The target was glutaredoxin from Actinomycetes.

Target sequence: MTSSPITGTTTATITLVVSSGCHFCRDAQDALEEIGHDFPIQVRSIDLRSREGLRLAQQFRASMSPLVLVDGQFLSAGRLPRGKLRAVLSARAAQARTAS

Starting nanobody, numbered sequentially along the chain: QVQLVESGGGLVQAGGSLRLSCAASGRLLLIQAIGWFRQAPGKEREFVAAIDWIDGNTYYADSVKGRFTISRDNAKNTVYLQMNSLKPEDTAVYYCAARKIGKLSNEPESYDYWGQGTQVTVSS

The predicted pose of the binder on its target:
Amino acid sequence: MTSSPITGTTTATITLVVSSGCHFCRDAQDALEEIGHDFPIQVRSIDLRSREGLRLAQQFRASMSPLVLVDGQFLSAGRLPRGKLRAVLSARAAQARTAS
Amino acid sequence: QVQLVESGGGLVQAGGSLRLSCAASGRLLLIQAIGWFRQAPGKEREFVAAIDWIDGNTYYADSVKGRFTISRDNAKNTVYLQMNSLKPEDTAVYYCAARKIGKLSNEPESYDYWGQGTQVTVSS
């Protein structure tokens, strides 16, 4: 059963920069499926070997896959931290409520 | 779950054109790409084309480059394959398929959801 997204927030973009043989990517899928029930998110993945993927990995000095970004800002590299992601999304939603 | 429904197949003369549609429905949150595979009788299923669901980047098998164009309509969650300059060798069942985030290849085993297929027959 899904939870409705928090009213008045925009959709957060979750970016995964992934390599071949991504050990933690199935876990990331499971986490994002669960969290997507509670928060309005859009998910994309980028091949590490692409120009954009290389740029992002260099920018954030990521040594593990997936590199995870929220609205372009670093969240994690390696296993997606569910609690940290929920906290970031909750804070984002609270800030959106006070902006107007 | 994701459902994929193909349409637009049929019989066409060599040199002709055909446009396939793939309507996607269900929970598309984790979908990275939607693409087309084809399988002729007695042959293995082969990659034809794919489009990244988010950034719109397209990928084509060498055998179809310059003749086929993949595109999308995000408002309708539909992917199209425009097939021009068709050859008898293009005769196959065409399958729409979807690949989840975290998958990087266009090999069939990287695609998680499949349509039932639509027949394309190109007569000489």
């Amino acid at each position: 059963m899904t939870s409705s997204p928090i009213t008045g927030t925009t959709t957060a973009t979750i970016t995964l920069v992934v390599s071949s043989g991504c050990h933690f990517c199935r876990d990331a899928q499971d986490a994002l499926e669960e969290i997507g029930h509670d928060f309005p998110i859009q998910v994309r993945s980028i091949d590490l070997r692409s120009r954009e993927g290389l740029r992002l990995a260099q920018q954030f000095r990521a040594s593990m896959s997936p590199l995870v970004l929220v609205d372009g800002q670093f969240l994690s590299a390696g296993r997606l931290p569910r609690g940290k992601l929920r906290a970031v999304l909750s804070a984002r939603a609270a800030q959106a409520r006070t902006a107007s | 779950q994701v459902q994929l429904v193909e349409s637009g197949g049929g019989l066409v003369q060599a040199g002709g054109s055909l446009r396939l549609s793939c309507a996607a429905s269900g929970r598309l949150l984790l979908i990275q790409a939607i693409g087309w595979f084809r399988q002729a009788p007695g042959k293995e299923r082969e990659f034809v084309a794919a489009i990244d669901w988010i950034d719109g980047n397209t990928y084509y098998a060498d055998s179809v480059k310059g003749r086929f164009t993949i595109s999308r309509d995000n408002a309708k969650n539909t992917v199209y394959l425009q097939m021009n300059s068709l050859k008898p060798e293009d005769t196959a069942v065409y399958y729409c398929a979807a690949r989840k985030i975290g998958k990087l290849s266009n090999e069939p085993e990287s695609y998680d959801y499949w349509g039932q297929g639509t027949q394309v027959t190109v007569s000489s």

All structures and outcomes here were computed predictions, and none was checked by experiment.

## Step 1: position 32

The first replacement was Q to N at position 32, in CDR1. The glutamine had rested on target S45 and hydrogen-bonded to its side chain and backbone. Against the starting design, which served as the template, predicted binding was far weaker. No reliable pose emerged. Asparagine keeps the amide but is a carbon shorter, so it may have reached S45 poorly in this setting.

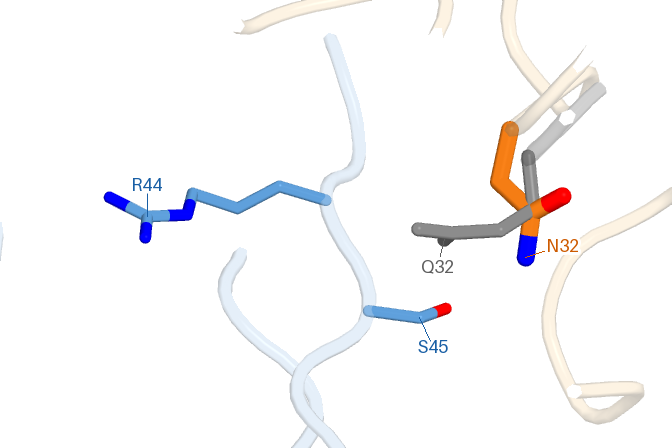
Q to N at position 32 near target R44 and S45, with the old side chain in gray, the new one in orange and target residues in blue. Dashes in these pictures mark polar contacts in a single prediction; the text goes by what most predictions agree on, which may be fewer bonds.

## Step 2: position 29

Next came L to I at position 29, in CDR1, where leucine had packed against I41 and V43 on a target strand. With isoleucine in place, the target was predicted to be engaged less well than by the template. I29 kept I41 but lost V43, while binder L30 picked up target L32. The two side chains are equally hydrophobic, so shape probably mattered: isoleucine branches closer to the backbone.

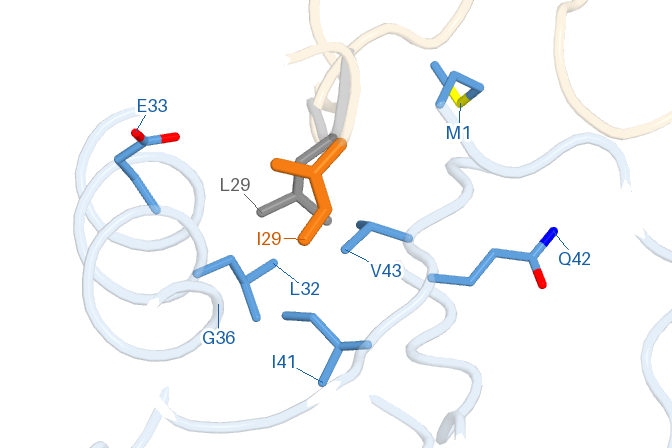
L to I at position 29, with target L32, E33, I41 and V43.

## Step 3: positions 29 and 100

L to I at position 29 was paired with K to R at position 100, in CDR3. L29 had touched target I41 and V43, and K100 had lain against target Q29. In the prediction, this variant looked like a much worse binder than the template. It could not be placed with confidence. Isoleucine alone had cost less, so the bulkier head of arginine probably added to the damage, at least in this pairing.

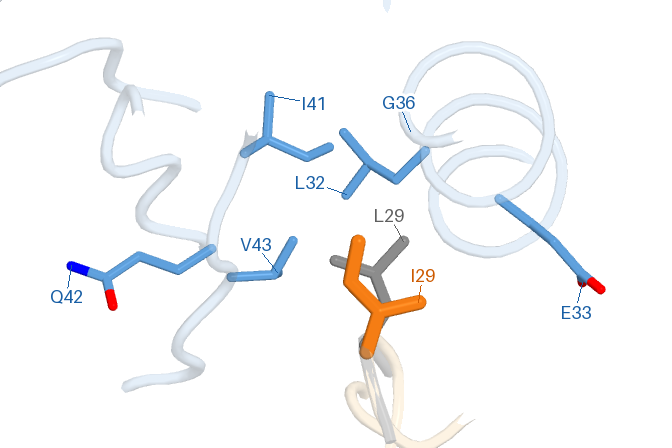
L to I at position 29, with target I41, Q42 and V43.

## Step 4: position 29

The replacement was L to E at position 29, again at the contact with target I41 and V43. Following this change, the nanobody was expected to bind far less tightly. Its pose was uncertain. A carboxylate is costly to bury against hydrophobic side chains, and nearby target E33 may also have repelled it.

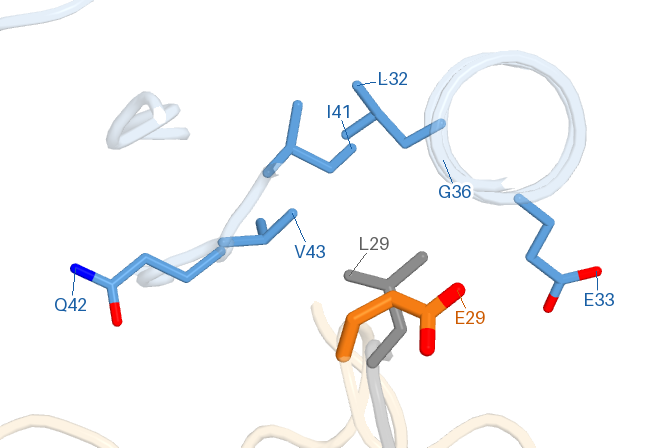
L to E at position 29, with target E33, I41 and V43.

## Step 5: positions 55 and 104

This step combined D to A at position 55, in CDR2, with L to S at position 104, in CDR3. D55 had only grazed target R44, whereas L104 had packed against target V18, S19, S20 and D47. Relative to the template, computed binding was much weaker. No dependable complex was obtained. Both new side chains were smaller and may have left gaps, but their effects could not be separated.

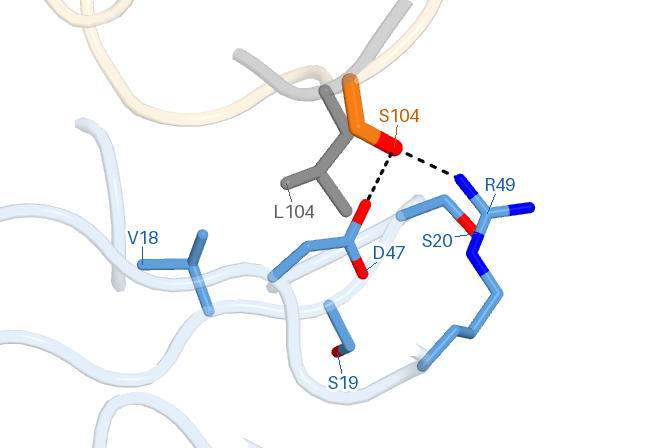
L to S at position 104, with target V18, S19, S20 and D47.

## Step 6: positions 27 and 104

R to Y at position 27, in CDR1, came with L to Y at position 104. R27 had formed a salt bridge with E33 on a target helix, and L104 had covered target V18, S19, S20 and D47. With both tyrosines in place, predicted engagement was far poorer than the template's. The binding mode was unresolved. Tyrosine cannot supply arginine's charge, and its rigid ring may have crowded the site at 104; either could have been responsible.

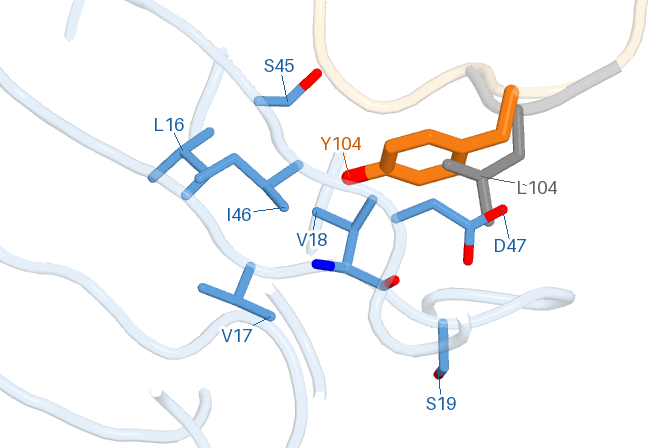
L to Y at position 104, with the variant laid onto the earlier pose near target V18, S19 and D47.

## Step 7: positions 32 and 54

The replacements were Q to R at position 32 and I to S at position 54, in CDR2. Q32 had hydrogen-bonded to target S45, and I54 had packed against target Q42 and R44. The modelled variant looked like a far worse binder. It had no trustworthy pose. Arginine would bring positive charge near R44, and serine would offer little packing surface, though neither was tested alone.

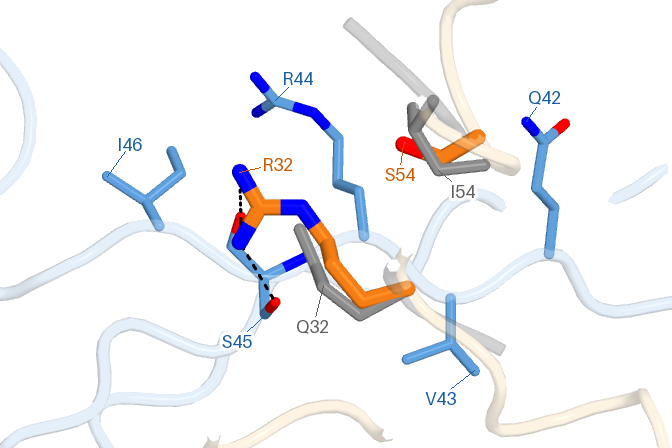
Q to R at position 32 and I to S at position 54, with target Q42, R44 and S45.

## Step 8: position 52

The replacement was D to E at position 52, in CDR2, where aspartate had made no consistent contact with the target. After this change, the nanobody was predicted to bind more tightly, and the variant became the template. Binder E52 made no consistent contact either, so its own interactions did not explain the gain. The effect may have been indirect, since binder D55 now formed a salt bridge with target R44.

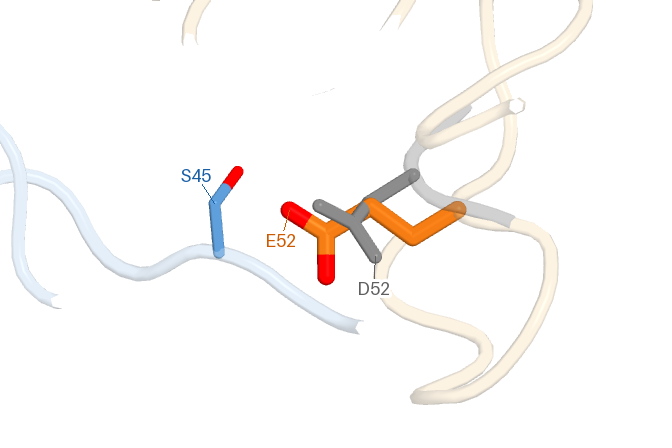
D to E at position 52, with target S45.

## Step 9: positions 27 and 55

R to Y at position 27 was combined with D to E at position 55. In the new template, R27 had touched target H37 and held E33 through a salt bridge and a hydrogen bond to its backbone. D55 had paired with target R44. Predicted binding, compared with the template, was far weaker. No convincing pose was found. Glutamate preserved the charge at 55 while tyrosine removed it at 27, making the lost E33 bridge a plausible but unproven cause.

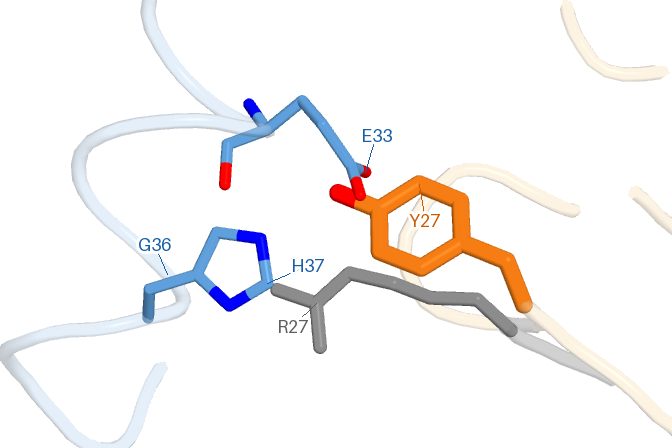
R to Y at position 27, with the variant laid onto the earlier pose near target E33, G36 and H37.

## Step 10: position 32

Q to N at position 32 was tried on the template carrying E52. Here Q32 had packed on target S45 and hydrogen-bonded to its backbone. With asparagine in place, the target was engaged much less well in the prediction. N32 still touched S45 but lacked the hydrogen bond, and binder L29 lost target V43. With the surrounding loops as they were, the shorter amide apparently could not hold CDR1 in place.

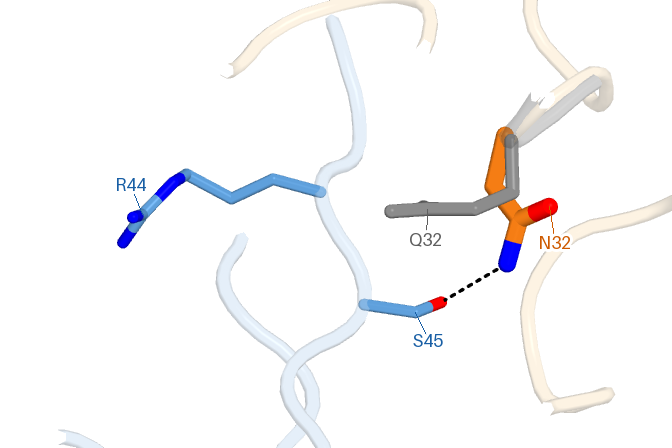
Q to N at position 32, with target R44 and S45.

## Step 11: position 29

L to I at position 29 was also repeated on this template, where leucine still spanned target I41 and V43. The variant looked, by prediction, like a worse binder. As in step 2, isoleucine touched I41 and missed V43, supporting the inference that leucine's branching fitted this patch better.

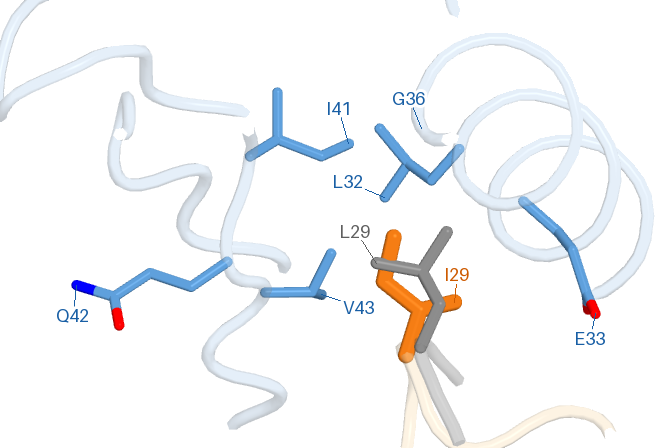
L to I at position 29, with target E33, I41 and V43.

## Step 12: position 54

The replacement was I to A at position 54, where isoleucine had lain against target Q42 and R44. Following it, binding was expected to be far less tight. The nanobody could not be positioned reliably. Although Q42 and R44 have polar tips, their carbon stems offer a packing surface, which a lone methyl group was probably too small to cover.

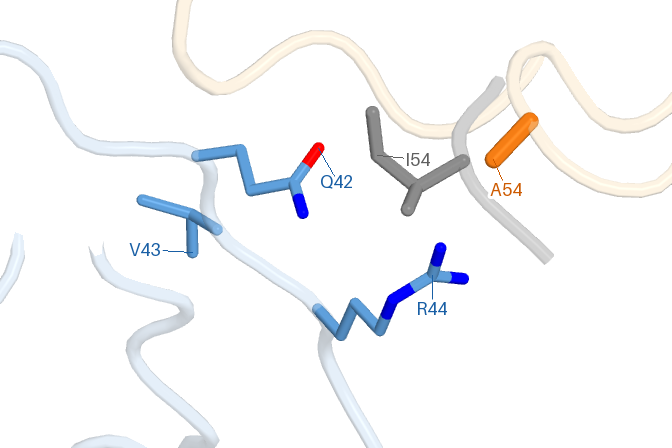
I to A at position 54, with target Q42, V43 and R44.

## Step 13: positions 29 and 101

L to F at position 29 accompanied I to E at position 101, in CDR3. L29 had contacted target I41 and V43. I101 had packed against target L16, Q29 and V43, and its backbone had hydrogen-bonded to Q29. Against the template, modelled binding was much weaker. No credible pose remained. The ring may have been too bulky, or the charge unwelcome in a largely hydrophobic site, or both.

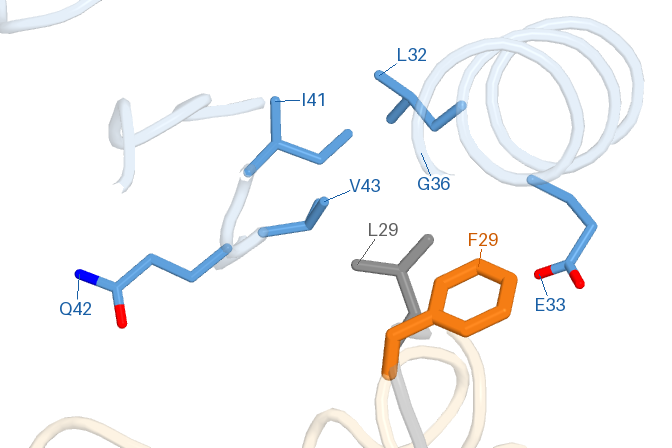
L to F at position 29, with the variant laid onto the earlier pose near target L32, I41 and V43.

## Step 14: position 29

The replacement was L to N at position 29, over target I41 and V43. With this amide in place, predicted engagement was poorer than the template's. N29 hydrogen-bonded to the backbone of I41 but gave up leucine's packing, and binder L30 moved from target Q29 to E33. The polar contact seemingly repaid only part of the hydrophobic loss, though the neutral amide fared better than glutamate had in step 4.

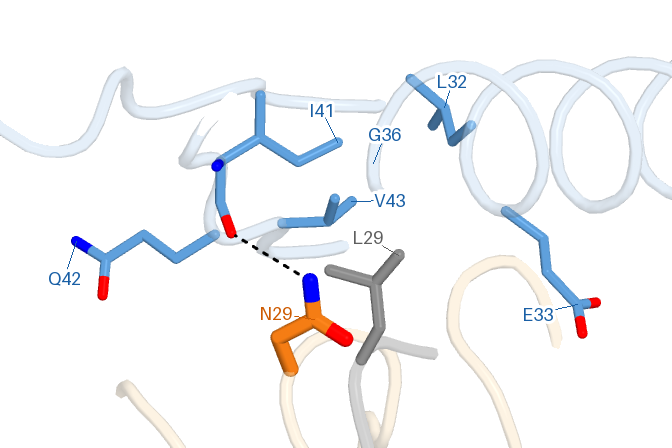
L to N at position 29, with target E33, I41 and V43.

## Step 15: positions 32 and 102

Q to N at position 32 was joined by G to L at position 102, in CDR3. Q32 had packed on target S45 and bonded to its backbone, and the backbone of G102 had also hydrogen-bonded to S45. In the model, the variant looked like a better binder, and it became the template with both replacements.

L102 packed against target C25 and Q29, while N32 hydrogen-bonded to the side chain and backbone of S45. The backbone of binder I101 also bonded to S45, and binder L30 gained target E33. Step 10 had tested N32 alone on the same template, so L102 made the difference between these variants. Its added surface probably seated the loops where the shorter amide could reach. Whether N32 itself helped remained unknown.

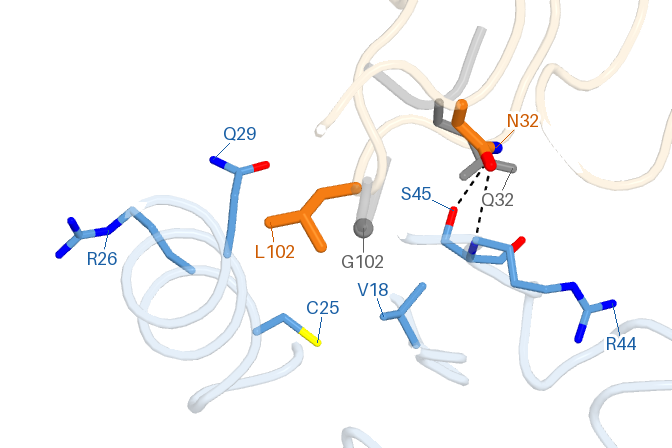
G to L at position 102 and Q to N at position 32, with target C25, Q29 and S45.

## Step 16: positions 31 and 55

I to A at position 31, in CDR1, came with D to Q at position 55. I31 had only brushed target V43, while D55 had packed on target R44 and formed a salt bridge with it. After these changes, the nanobody was predicted to bind far less tightly.

A31 made no lasting contact, and Q55 touched R44 without a salt bridge. Binder R27 also lost its bridge to target E33, and binder L30 left target Q29. These losses suggested that I31 had supported CDR1, although the change at 55 could also have contributed.

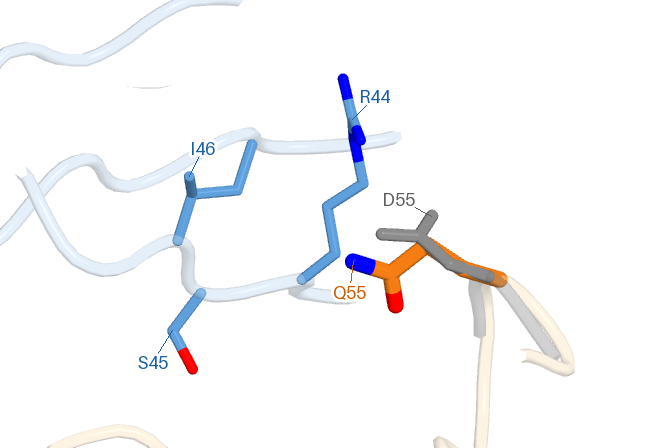
D to Q at position 55, with target R44, S45 and I46.

## Step 17: positions 55 and 104

The replacements were D to K at position 55 and L to E at position 104. D55 had paired with target R44, and L104 had packed against target V18 and D47. Relative to the template, predicted binding was stronger, and both replacements were carried forward.

The pose shifted. K55 packed against R44 despite their like charges and formed a salt bridge with the target's E52. E104 lay against target S50 and R51 and hydrogen-bonded to the R51 backbone. Binder L29 gained target E33, and binder L30 gained target V43. N32 traded its bond to the S45 side chain for one to the V43 backbone, while I101 left target Q29 and V43.

The binder's own E52 now formed a salt bridge with R44, perhaps offsetting repulsion from K55. The gain probably reflected the whole rearrangement and could not be assigned to either replacement.

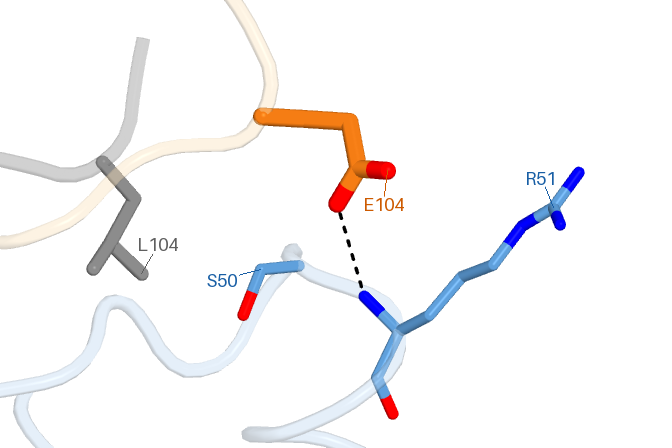
L to E at position 104, with the old binder laid onto the new pose near target S50 and R51.

## Step 18: position 101

The replacement was I to A at position 101. In the shifted pose, isoleucine had packed against target V18, S45, I46 and D47. With alanine there, the target was predicted to be engaged far less well. The pose became uncertain, probably because trimming the side chain removed a hydrophobic anchor for CDR3.

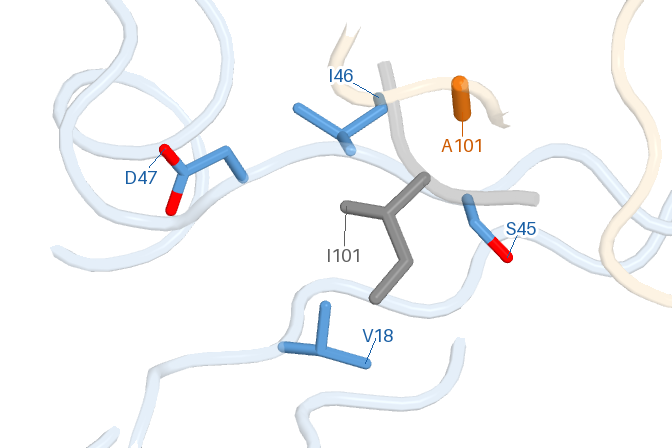
I to A at position 101, with target V18, S45, I46 and D47.

## Step 19: positions 30 and 54

L to A at position 30, in CDR1, was paired with I to L at position 54. L30 had packed against target Q29, E33 and V43, and I54 against target Q42, V43 and R44. The variant looked like a much worse binder in the prediction.

A30 merely skimmed Q29 and E33, and L54 kept Q42 and R44 but lost V43. Binder N32 gained packing on target S45 but lost its hydrogen bond to the V43 backbone. Loosening around V43 was a likely cause, to which either replacement could have contributed.

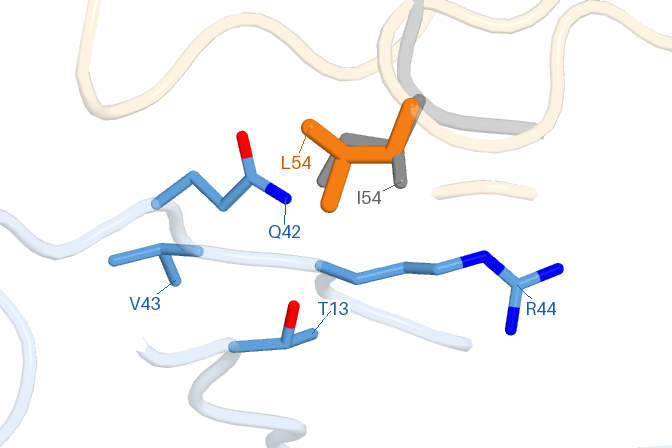
I to L at position 54, with target Q42, V43 and R44.

## The final design and the target's preferences

The best design was the template from step 17. It carried Q to N at position 32, D to E at 52, D to K at 55, G to L at 102 and L to E at 104. Its modelled interface was confident, and it was predicted to bind far better than the starting nanobody.

Final sequence: QVQLVESGGGLVQAGGSLRLSCAASGRLLLINAIGWFRQAPGKEREFVAAIEWIKGNTYYADSVKGRFTISRDNAKNTVYLQMNSLKPEDTAVYYCAARKILKESNEPESYDYWGQGTQVTVSS

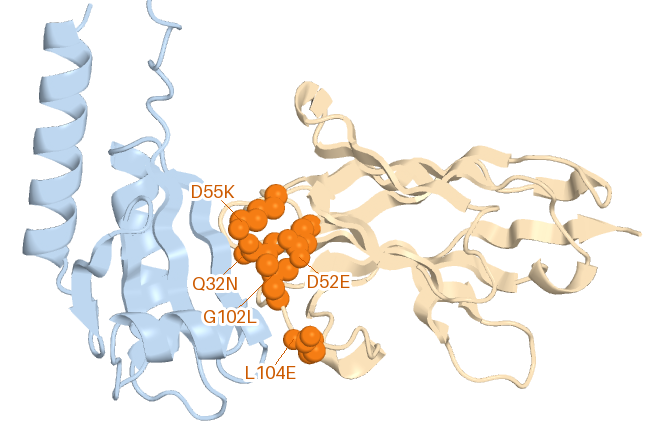
The whole final complex, with the target in pale blue, the binder in pale orange and the side chains that differ from the start as orange spheres.

The predictions favored covering the target strand from I41 to D47, and the adjacent helix, with sizeable aliphatic side chains. The clearest cases were leucine at binder position 29, on I41 and V43, and isoleucine at 54 and 101. L30 bridged the helix and strand, though it was never changed alone. L102 ended up packing on target R44 and I46, with backbone-to-backbone hydrogen bonds to S45 and D47.

Among polar contacts, the predictions favored an amide at 32 that could reach the strand's backbone, with asparagine succeeding only alongside L102. Binder R27 paired with target E33, and binder E52 with target R44. K55, reaching the target's E52, and E104, beside S50 and R51, were supported only as a pair.

The predictions argued against alanine at 54 or 101, and against isoleucine, asparagine or especially glutamate at 29. Tyrosine at 27 or 104, arginine at 32 or 100, and alanine at 30 or 31 appeared only in unfavorable combinations, which made them less certain choices to avoid.